# Substitutions in a nanobody against a bacterial HAD-IIIA family hydrolase

The target is a bacterial HAD-IIIA family hydrolase: MTLEDRAKLVKVFVMDVDGTLTDGAMYYTAAGEYMKRFSTRDGMGVTLLRRAGIIPAIITSEQSEIARSRAEKLGIQHVILGSHDKTASLMGLCDQLSVPIASIAYIGDDINDRNVMQLCGCTACPSDAVTSVREIAHYICKAPGGNGAVREFAELILTAQQQPVTVPERW

The starting binder is this nanobody, numbered sequentially along its chain: EVQLVESGGGLVQPGRSLTLSCAASGSISNSQFLGWYRQAPGKQRELVAAILKSMIFYADSVKGRFTISRDNAKNSIYLQMNSLRPEDTALYYCARIDSYRPNRFYWGQGTQVTVSS

Folding the sequences together gives this model.
Amino acid sequence: MTLEDRAKLVKVFVMDVDGTLTDGAMYYTAAGEYMKRFSTRDGMGVTLLRRAGIIPAIITSEQSEIARSRAEKLGIQHVILGSHDKTASLMGLCDQLSVPIASIAYIGDDINDRNVMQLCGCTACPSDAVTSVREIAHYICKAPGGNGAVREFAELILTAQQQPVTVPERW
Amino acid sequence: EVQLVESGGGLVQPGRSLTLSCAASGSISNSQFLGWYRQAPGKQRELVAAILKSMIFYADSVKGRFTISRDNAKNSIYLQMNSLRPEDTALYYCARIDSYRPNRFYWGQGTQVTVSS
């Protein structure tokens, strides 16, 4: 199947957080992580997916209230925090949503994304993803994590489905 | 709480087969995630095979050699391991994931598989 053929089937868009929605930087005090930096470009990408009827979702290995807060801001209703195995989490999400795994788009950046990405129908990674993830992704974004990679992949999918990638009248 | 008990491990020569079994103390169903994981000494635990309804996953390193199956009537899942290699040497664990809390695993004690070259 071509990349375009894969992108046409997408119904659910699954994102990693650290290194994908962020640049992978961890900002800590003695009390733990206190902030993450997100891109407004990527946020609009999520908004465009939602308006096209594509369900955004997050699967992260981290138990993070910061990620939950960002998801709420973007209207992401399917958030799996503290995932011990992303393949297991994704299979559970497919069951919950009653969608085939071929309809899953997945963007991730590190070795704990590799197994789940090989199962998904349409996959991408940021330009700065680790080598082993870049080797198996269907699409390697030009943009790095936390700086447009999610937006780039979202627009690739929307374009393949002939959906708008322009600012909605009300957003 | 569901208890999981693995069996069927042992010492085998390369190229041979083993069948691992996992008995659950409670009922299992097609709507539960059930998986086999393994951990070699000094390595991270890795997912080997998993089943949920009609969805099946195999790691690249075992695809074509291993087969996962389940028997709901016997509350059991199985891992048929063919063409075993020394690299398959590990402690093999059966796992069930709570679908309500997908970050919570239920593990067995494990069964050792040793493939002697």

All structures and effects on binding here are computational predictions, not measurements.

## Trial 1: F33->Y

The binder is altered by F33->Y, and its predicted grip on the target tightens greatly. In CDR1, both the old and new rings rest against the target's helical residues A88 and M91. Elsewhere, binder M55 reaches target I101, while binder F105 leaves target H84.

Tyrosine adds a hydroxyl, but no new hydrogen bond appears, so the contacts don't explain the size of the gain. This variant becomes the template, the best design so far and the basis for further substitutions.

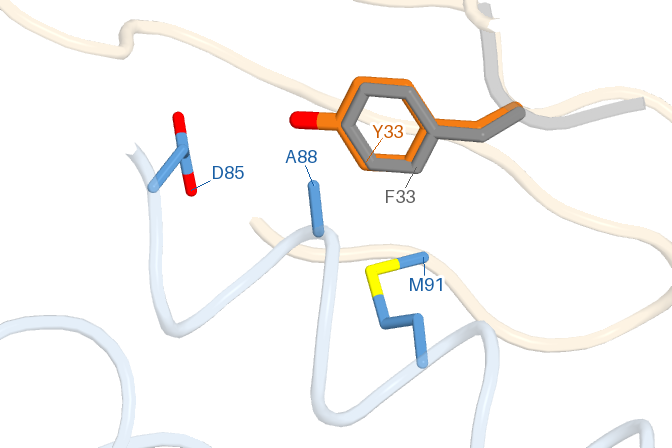
F33->Y beside target D85, A88 and M91, with the old side chain gray, the new one orange and target residues blue. In every panel, a dashed line is a polar contact in that particular model; the text goes by what most predictions agree on, which may be fewer bonds.

## Trial 2: A50->L and L52->I

With A50->L and L52->I, the binder is a far weaker predicted hit than the template. Both CDR2 positions originally touch target M91, and afterwards the binder cannot be placed reliably. Leucine may crowd a space suited to alanine, or isoleucine's branch near the backbone may fit poorly. Neither is kept.

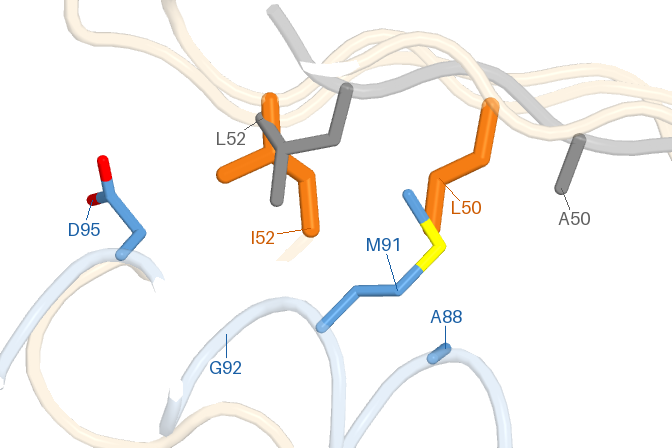
A50->L and L52->I near target A88, M91, G92 and D95.

## Trial 3: K53->R and I97->V

The predicted effect of K53->R and I97->V on binding is positive. Arginine preserves lysine's salt bridge from CDR2 to target D95, and neighboring binder L52 now touches that aspartate too. In CDR3, I97 only grazes target A88, and the smaller valine makes no consistent contact.

Either substitution could be responsible, and both enter the template.

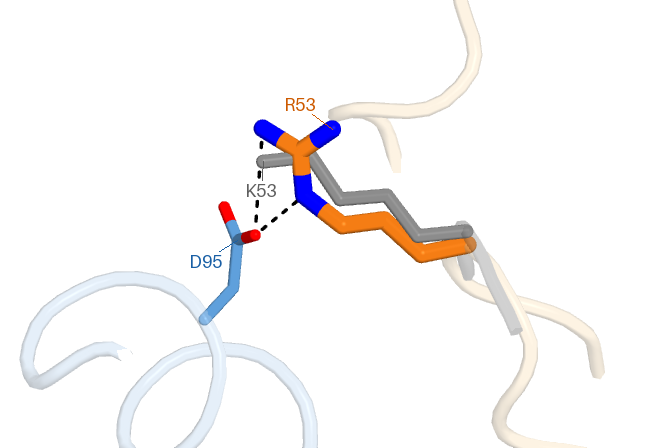
K53->R beside target D95.

## Trial 4: Y33->F and Y100->S

Altering the binder by Y33->F and Y100->S leaves its modelled grip about as it was. The ring at 33 still meets target A88 and M91, while CDR3 position 100 has no stable target partner either way.

Given trial 1, losing the hydroxyl at 33 might be expected to hurt. Serine at 100 may compensate indirectly, perhaps through loop shape. The template is unchanged.

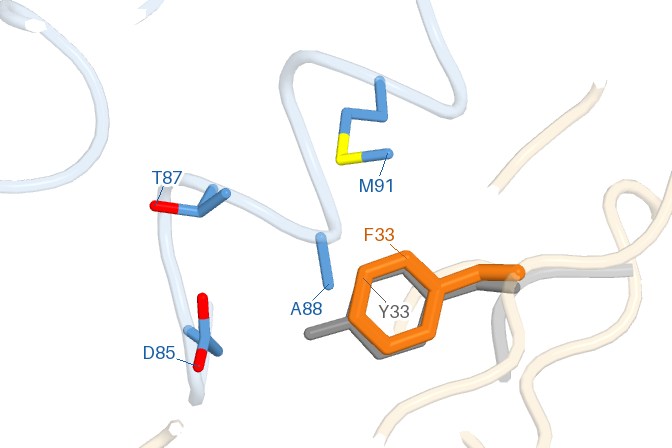
Y33->F near target D85, T87, A88 and M91.

## Trial 5: R53->K and D98->L

The binder carrying R53->K and D98->L is predicted to be a comparable hit to the template. Lysine keeps the salt bridge to target D95, suggesting that either positive side chain serves.

Position 98 has no lasting target contact before or after, but the CDR3 contacts around it change. Binder Y100 meets target G92, and binder R101 touches target I80 and hydrogen bonds to Q96. Binder N103 loses its hydrogen bond to the backbone of target L81. These changes may cancel out, and the template stays.

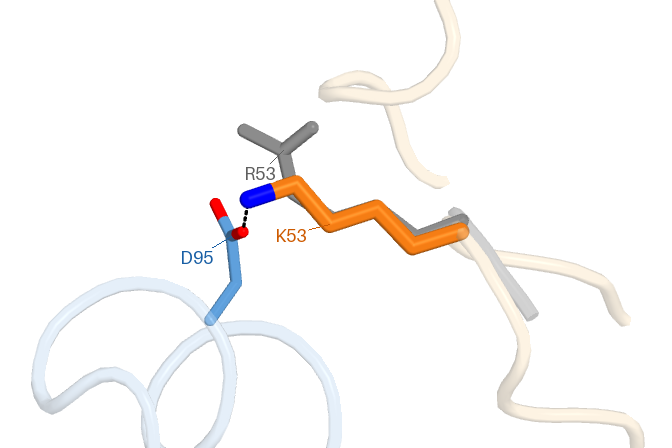
R53->K beside target D95.

## Trial 6: F57->L

The computed effect of F57->L on binding is strongly negative. In CDR2, F57 spans target T87, N115 and L119, bridging two helical stretches. Leucine instead meets target M91 and I101, and the binder shifts. Binder M55 loses target I101, and framework D60 loses its salt bridge to target R114.

The broad, flat ring probably helps seat the binder in a way leucine cannot. F57 stays.

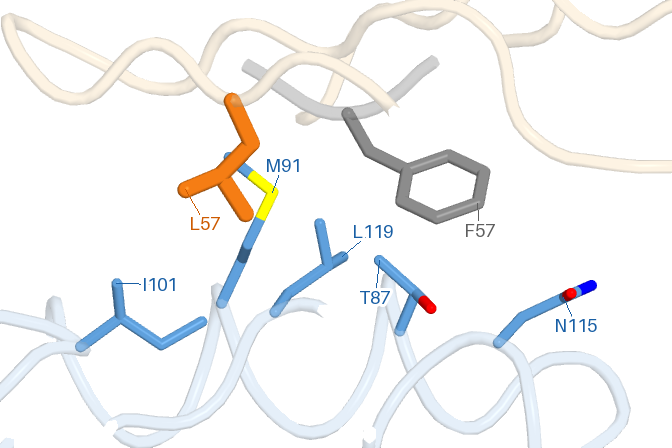
F57->L among target T87, M91, I101, N115 and L119.

## Trial 7: Y33->F and F57->Y

The binder receives Y33->F and F57->Y, and its predicted grip loosens sharply. Position 33 keeps its partners, but Y57 gives up target T87 and N115 and retains only L119. Binder M55 also parts from target I101, and binder N103 from the target L81 backbone.

An extra hydroxyl may be hard to accommodate at 57, although removing the one at 33 could also account for the loss. Both substitutions are dropped.

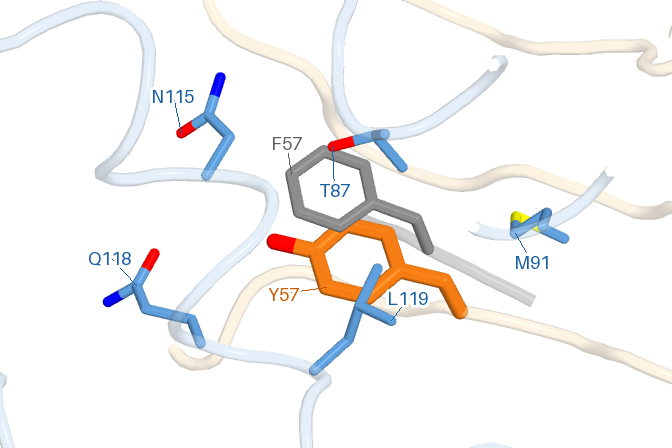
F57->Y among target T87, M91, N115, Q118 and L119.

## Trial 8: Y33->F, R53->K and D98->L

With Y33->F, R53->K and D98->L, the binder is a much weaker computed hit than the template. Positions 33 and 53 keep their contacts, and 98 still has no regular partner. Binder Y100 gains target S89 and G92, while binder N103 loses its bond to target L81.

Only Y33->F separates this variant from trial 5, which roughly matches the template. That again favors tyrosine at 33 in this background, though the ring's contacts don't show why. The template is retained.

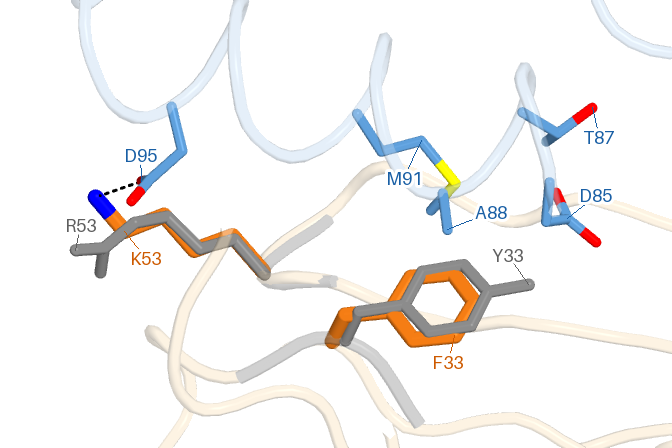
Y33->F and R53->K with target D85, T87, A88, M91 and D95.

## Trial 9: F57->Y and S99->Y

Together, F57->Y and S99->Y have a negative effect on predicted binding. In CDR3, S99 only brushes target G92 and D95, whereas tyrosine lies against A88 and G92 and hydrogen bonds to the A88 backbone. Binder Y57 keeps target L119 but trades T87 and N115 for M91 and I101.

The binder also shifts. Its L47 moves from target T87 to N115, its Y33 picks up T87, and its L52 and M55 lose D95 and C94 respectively. The new contacts apparently fail to make up for the disturbed CDR2 packing, and neither substitution is adopted.

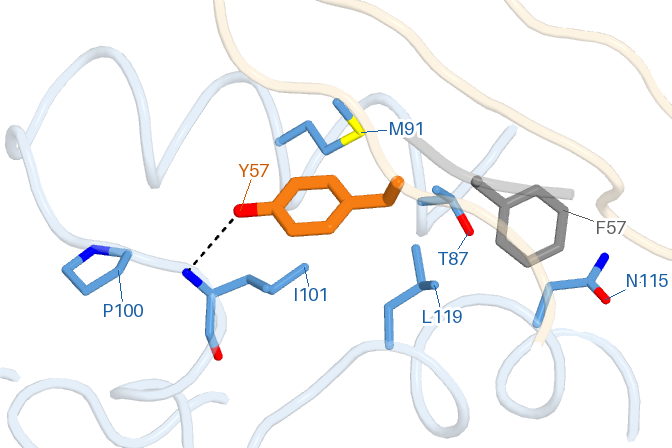
F57->Y near target T87, M91, P100, I101, N115 and L119.

## Trial 10: Y33->L and I56->E

Changing the binder by Y33->L and I56->E greatly loosens its expected grip. In the template, Y33 covers target A88 and M91, and I56 in CDR2 skims target M91 and L119. The variant has no dependable bound arrangement.

Losing the ring or putting a charge beside hydrophobic side chains could each be costly. The template stands.

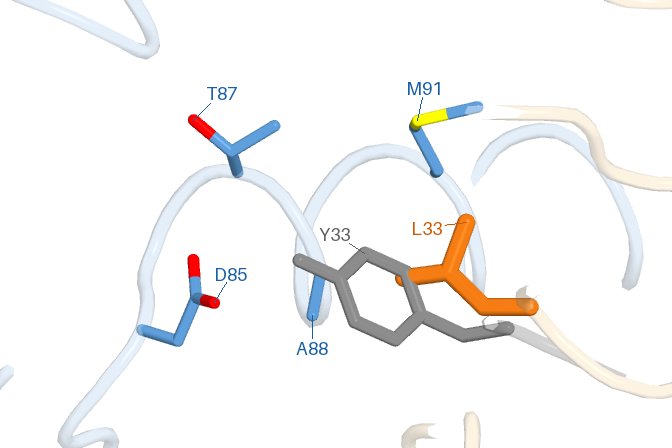
Y33->L near target D85, T87, A88 and M91.

## Trial 11: M55->V and F57->S

The binder bearing M55->V and F57->S is modelled as a far weaker hit than the template. M55 normally nestles against target M91, C94 and I101, and F57 against T87, N115 and L119. With both shortened, the binder's placement is uncertain, plausibly because CDR2 loses so much hydrophobic surface. The pair is set aside.

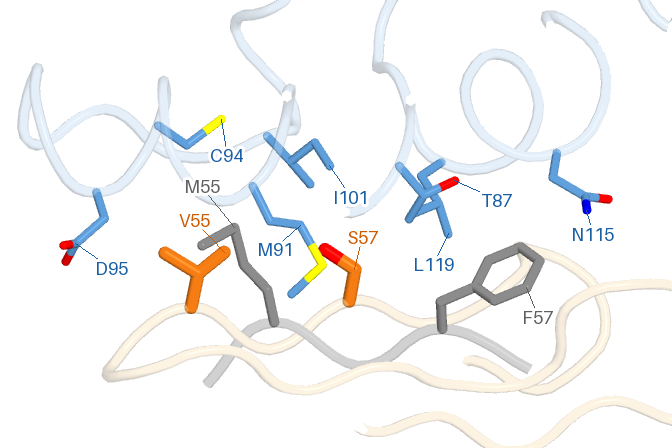
M55->V and F57->S with target T87, M91, C94, D95, I101, N115 and L119.

## Trial 12: M55->A

The effect of M55->A on predicted binding is strongly negative. Methionine's long, flexible side chain reaches the nonpolar patch of target M91, C94 and I101, which alanine's methyl group probably cannot fill. This substitution alone leaves no convincing bound model, so M55 stays.

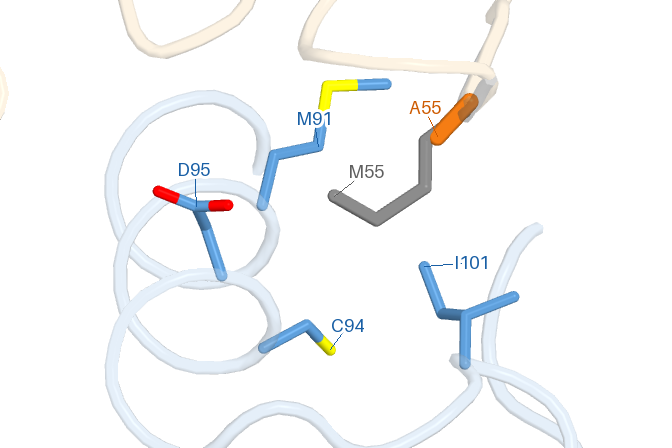
M55->A, overlaid on the template's pose, with target M91, C94, D95 and I101.

## Trial 13: Y33->F and M55->S

After Y33->F and M55->S, the binder's computed grip is much looser. Both original residues lean on target M91, and the variant's contacts cannot be assigned with confidence. Small, polar serine likely leaves the same gap as alanine, though the change at 33 may contribute. Neither goes forward.

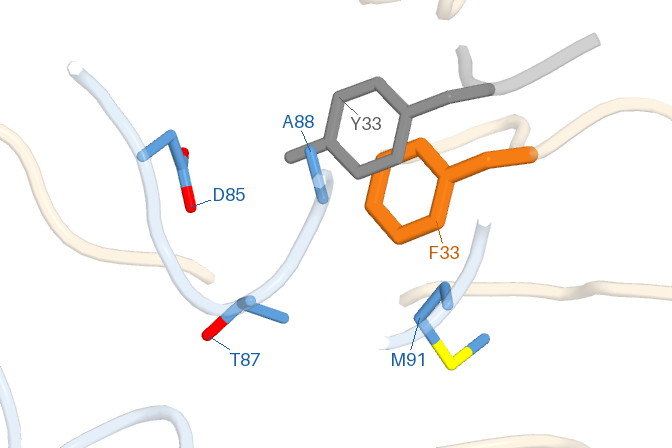
Y33->F beside target D85, T87, A88 and M91.

## Trial 14: Q32->D, R53->K and Y100->S

With Q32->D, R53->K and Y100->S, the binder is a stronger predicted hit than the template. K53 maintains the salt bridge to target D95, and neither 32 in CDR1 nor 100 in CDR3 consistently touches the target, before or after.

The differences appear nearby. Binder S31 gains a hydrogen bond to target D95, while binder N103 loses its bond to target L81, gains one to the H84 backbone and settles against S83. This suggests an indirect effect on loop shape, though no single substitution can take the credit. All three join the template.

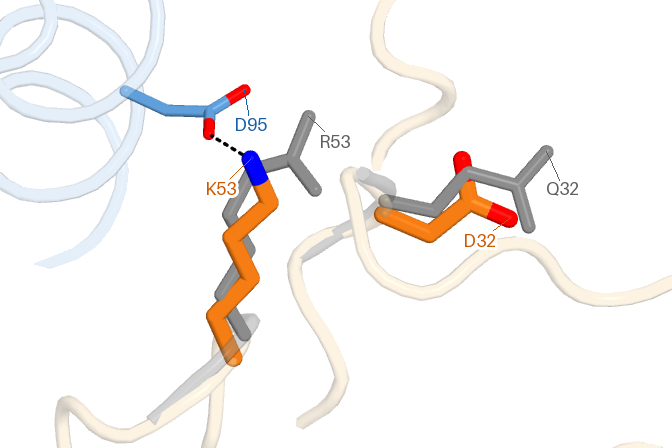
R53->K and Q32->D with target D95.

## Trial 15: M55->S, F57->Y and N103->R

The modelled effect of M55->S, F57->Y and N103->R on binding is strongly negative. In the template, M55 and F57 supply hydrophobic packing, while N103 in CDR3 touches target S83 and hydrogen bonds to the backbone of G82 and H84. No trustworthy placement emerges for the variant.

Earlier trials show that 55 and 57 are sensitive, so this says little about arginine at 103. None of the three is kept.

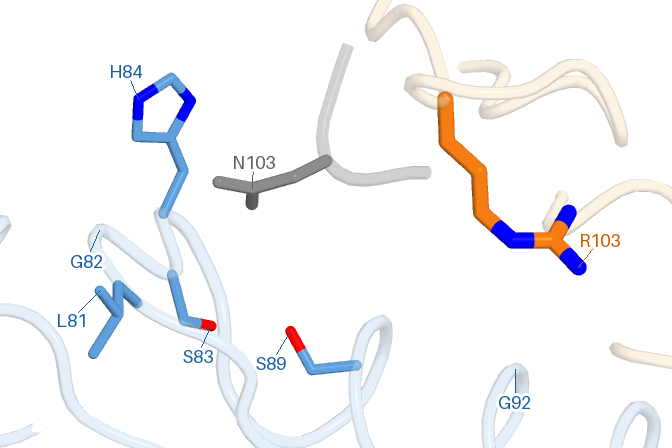
N103->R, overlaid on the template's pose, near target L81, G82, S83, H84, S89 and G92.

## The design with Q32->D, F33->Y, I97->V and Y100->S

The best design overall comes from trial 14 and is predicted to bind far better than the start, with a confidently modelled interface: EVQLVESGGGLVQPGRSLTLSCAASGSISNSDYLGWYRQAPGKQRELVAAILKSMIFYADSVKGRFTISRDNAKNSIYLQMNSLRPEDTALYYCARVDSSRPNRFYWGQGTQVTVSS

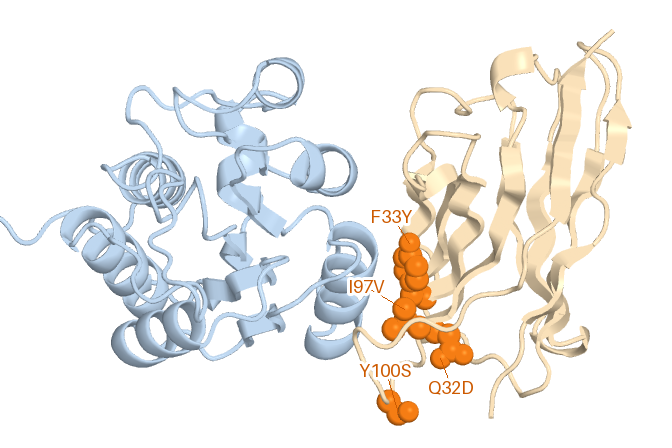
The final complex, with the target pale blue, the binder pale orange and side chains that differ from the start as orange spheres.

## What this target wants from a binder

The predictions favor hydrophobic cover around target M91, supplied by binder Y33, A50, L52 and M55, with F57 extending it to target T87, N115 and L119. The clearest preferences are tyrosine at 33, methionine's long nonpolar chain at 55 and phenylalanine's plain ring at 57.

Around that core, the favored designs offer target D95 a lysine or arginine at 53. They also keep framework Y37, L47 and D60 against target D85, T87 and R114, although no trial varies these. In the best design, binder S31 adds a hydrogen bond to target D95, and binder N103 and F105 engage the target loop from G82 to D85.

The predictions argue against shrinking 55, placing leucine, serine or tyrosine at 57, and combining A50->L with L52->I or Y33->L with I56->E. They leave more freedom at binder positions 32, 97, 98 and 100, outside the hydrophobic core.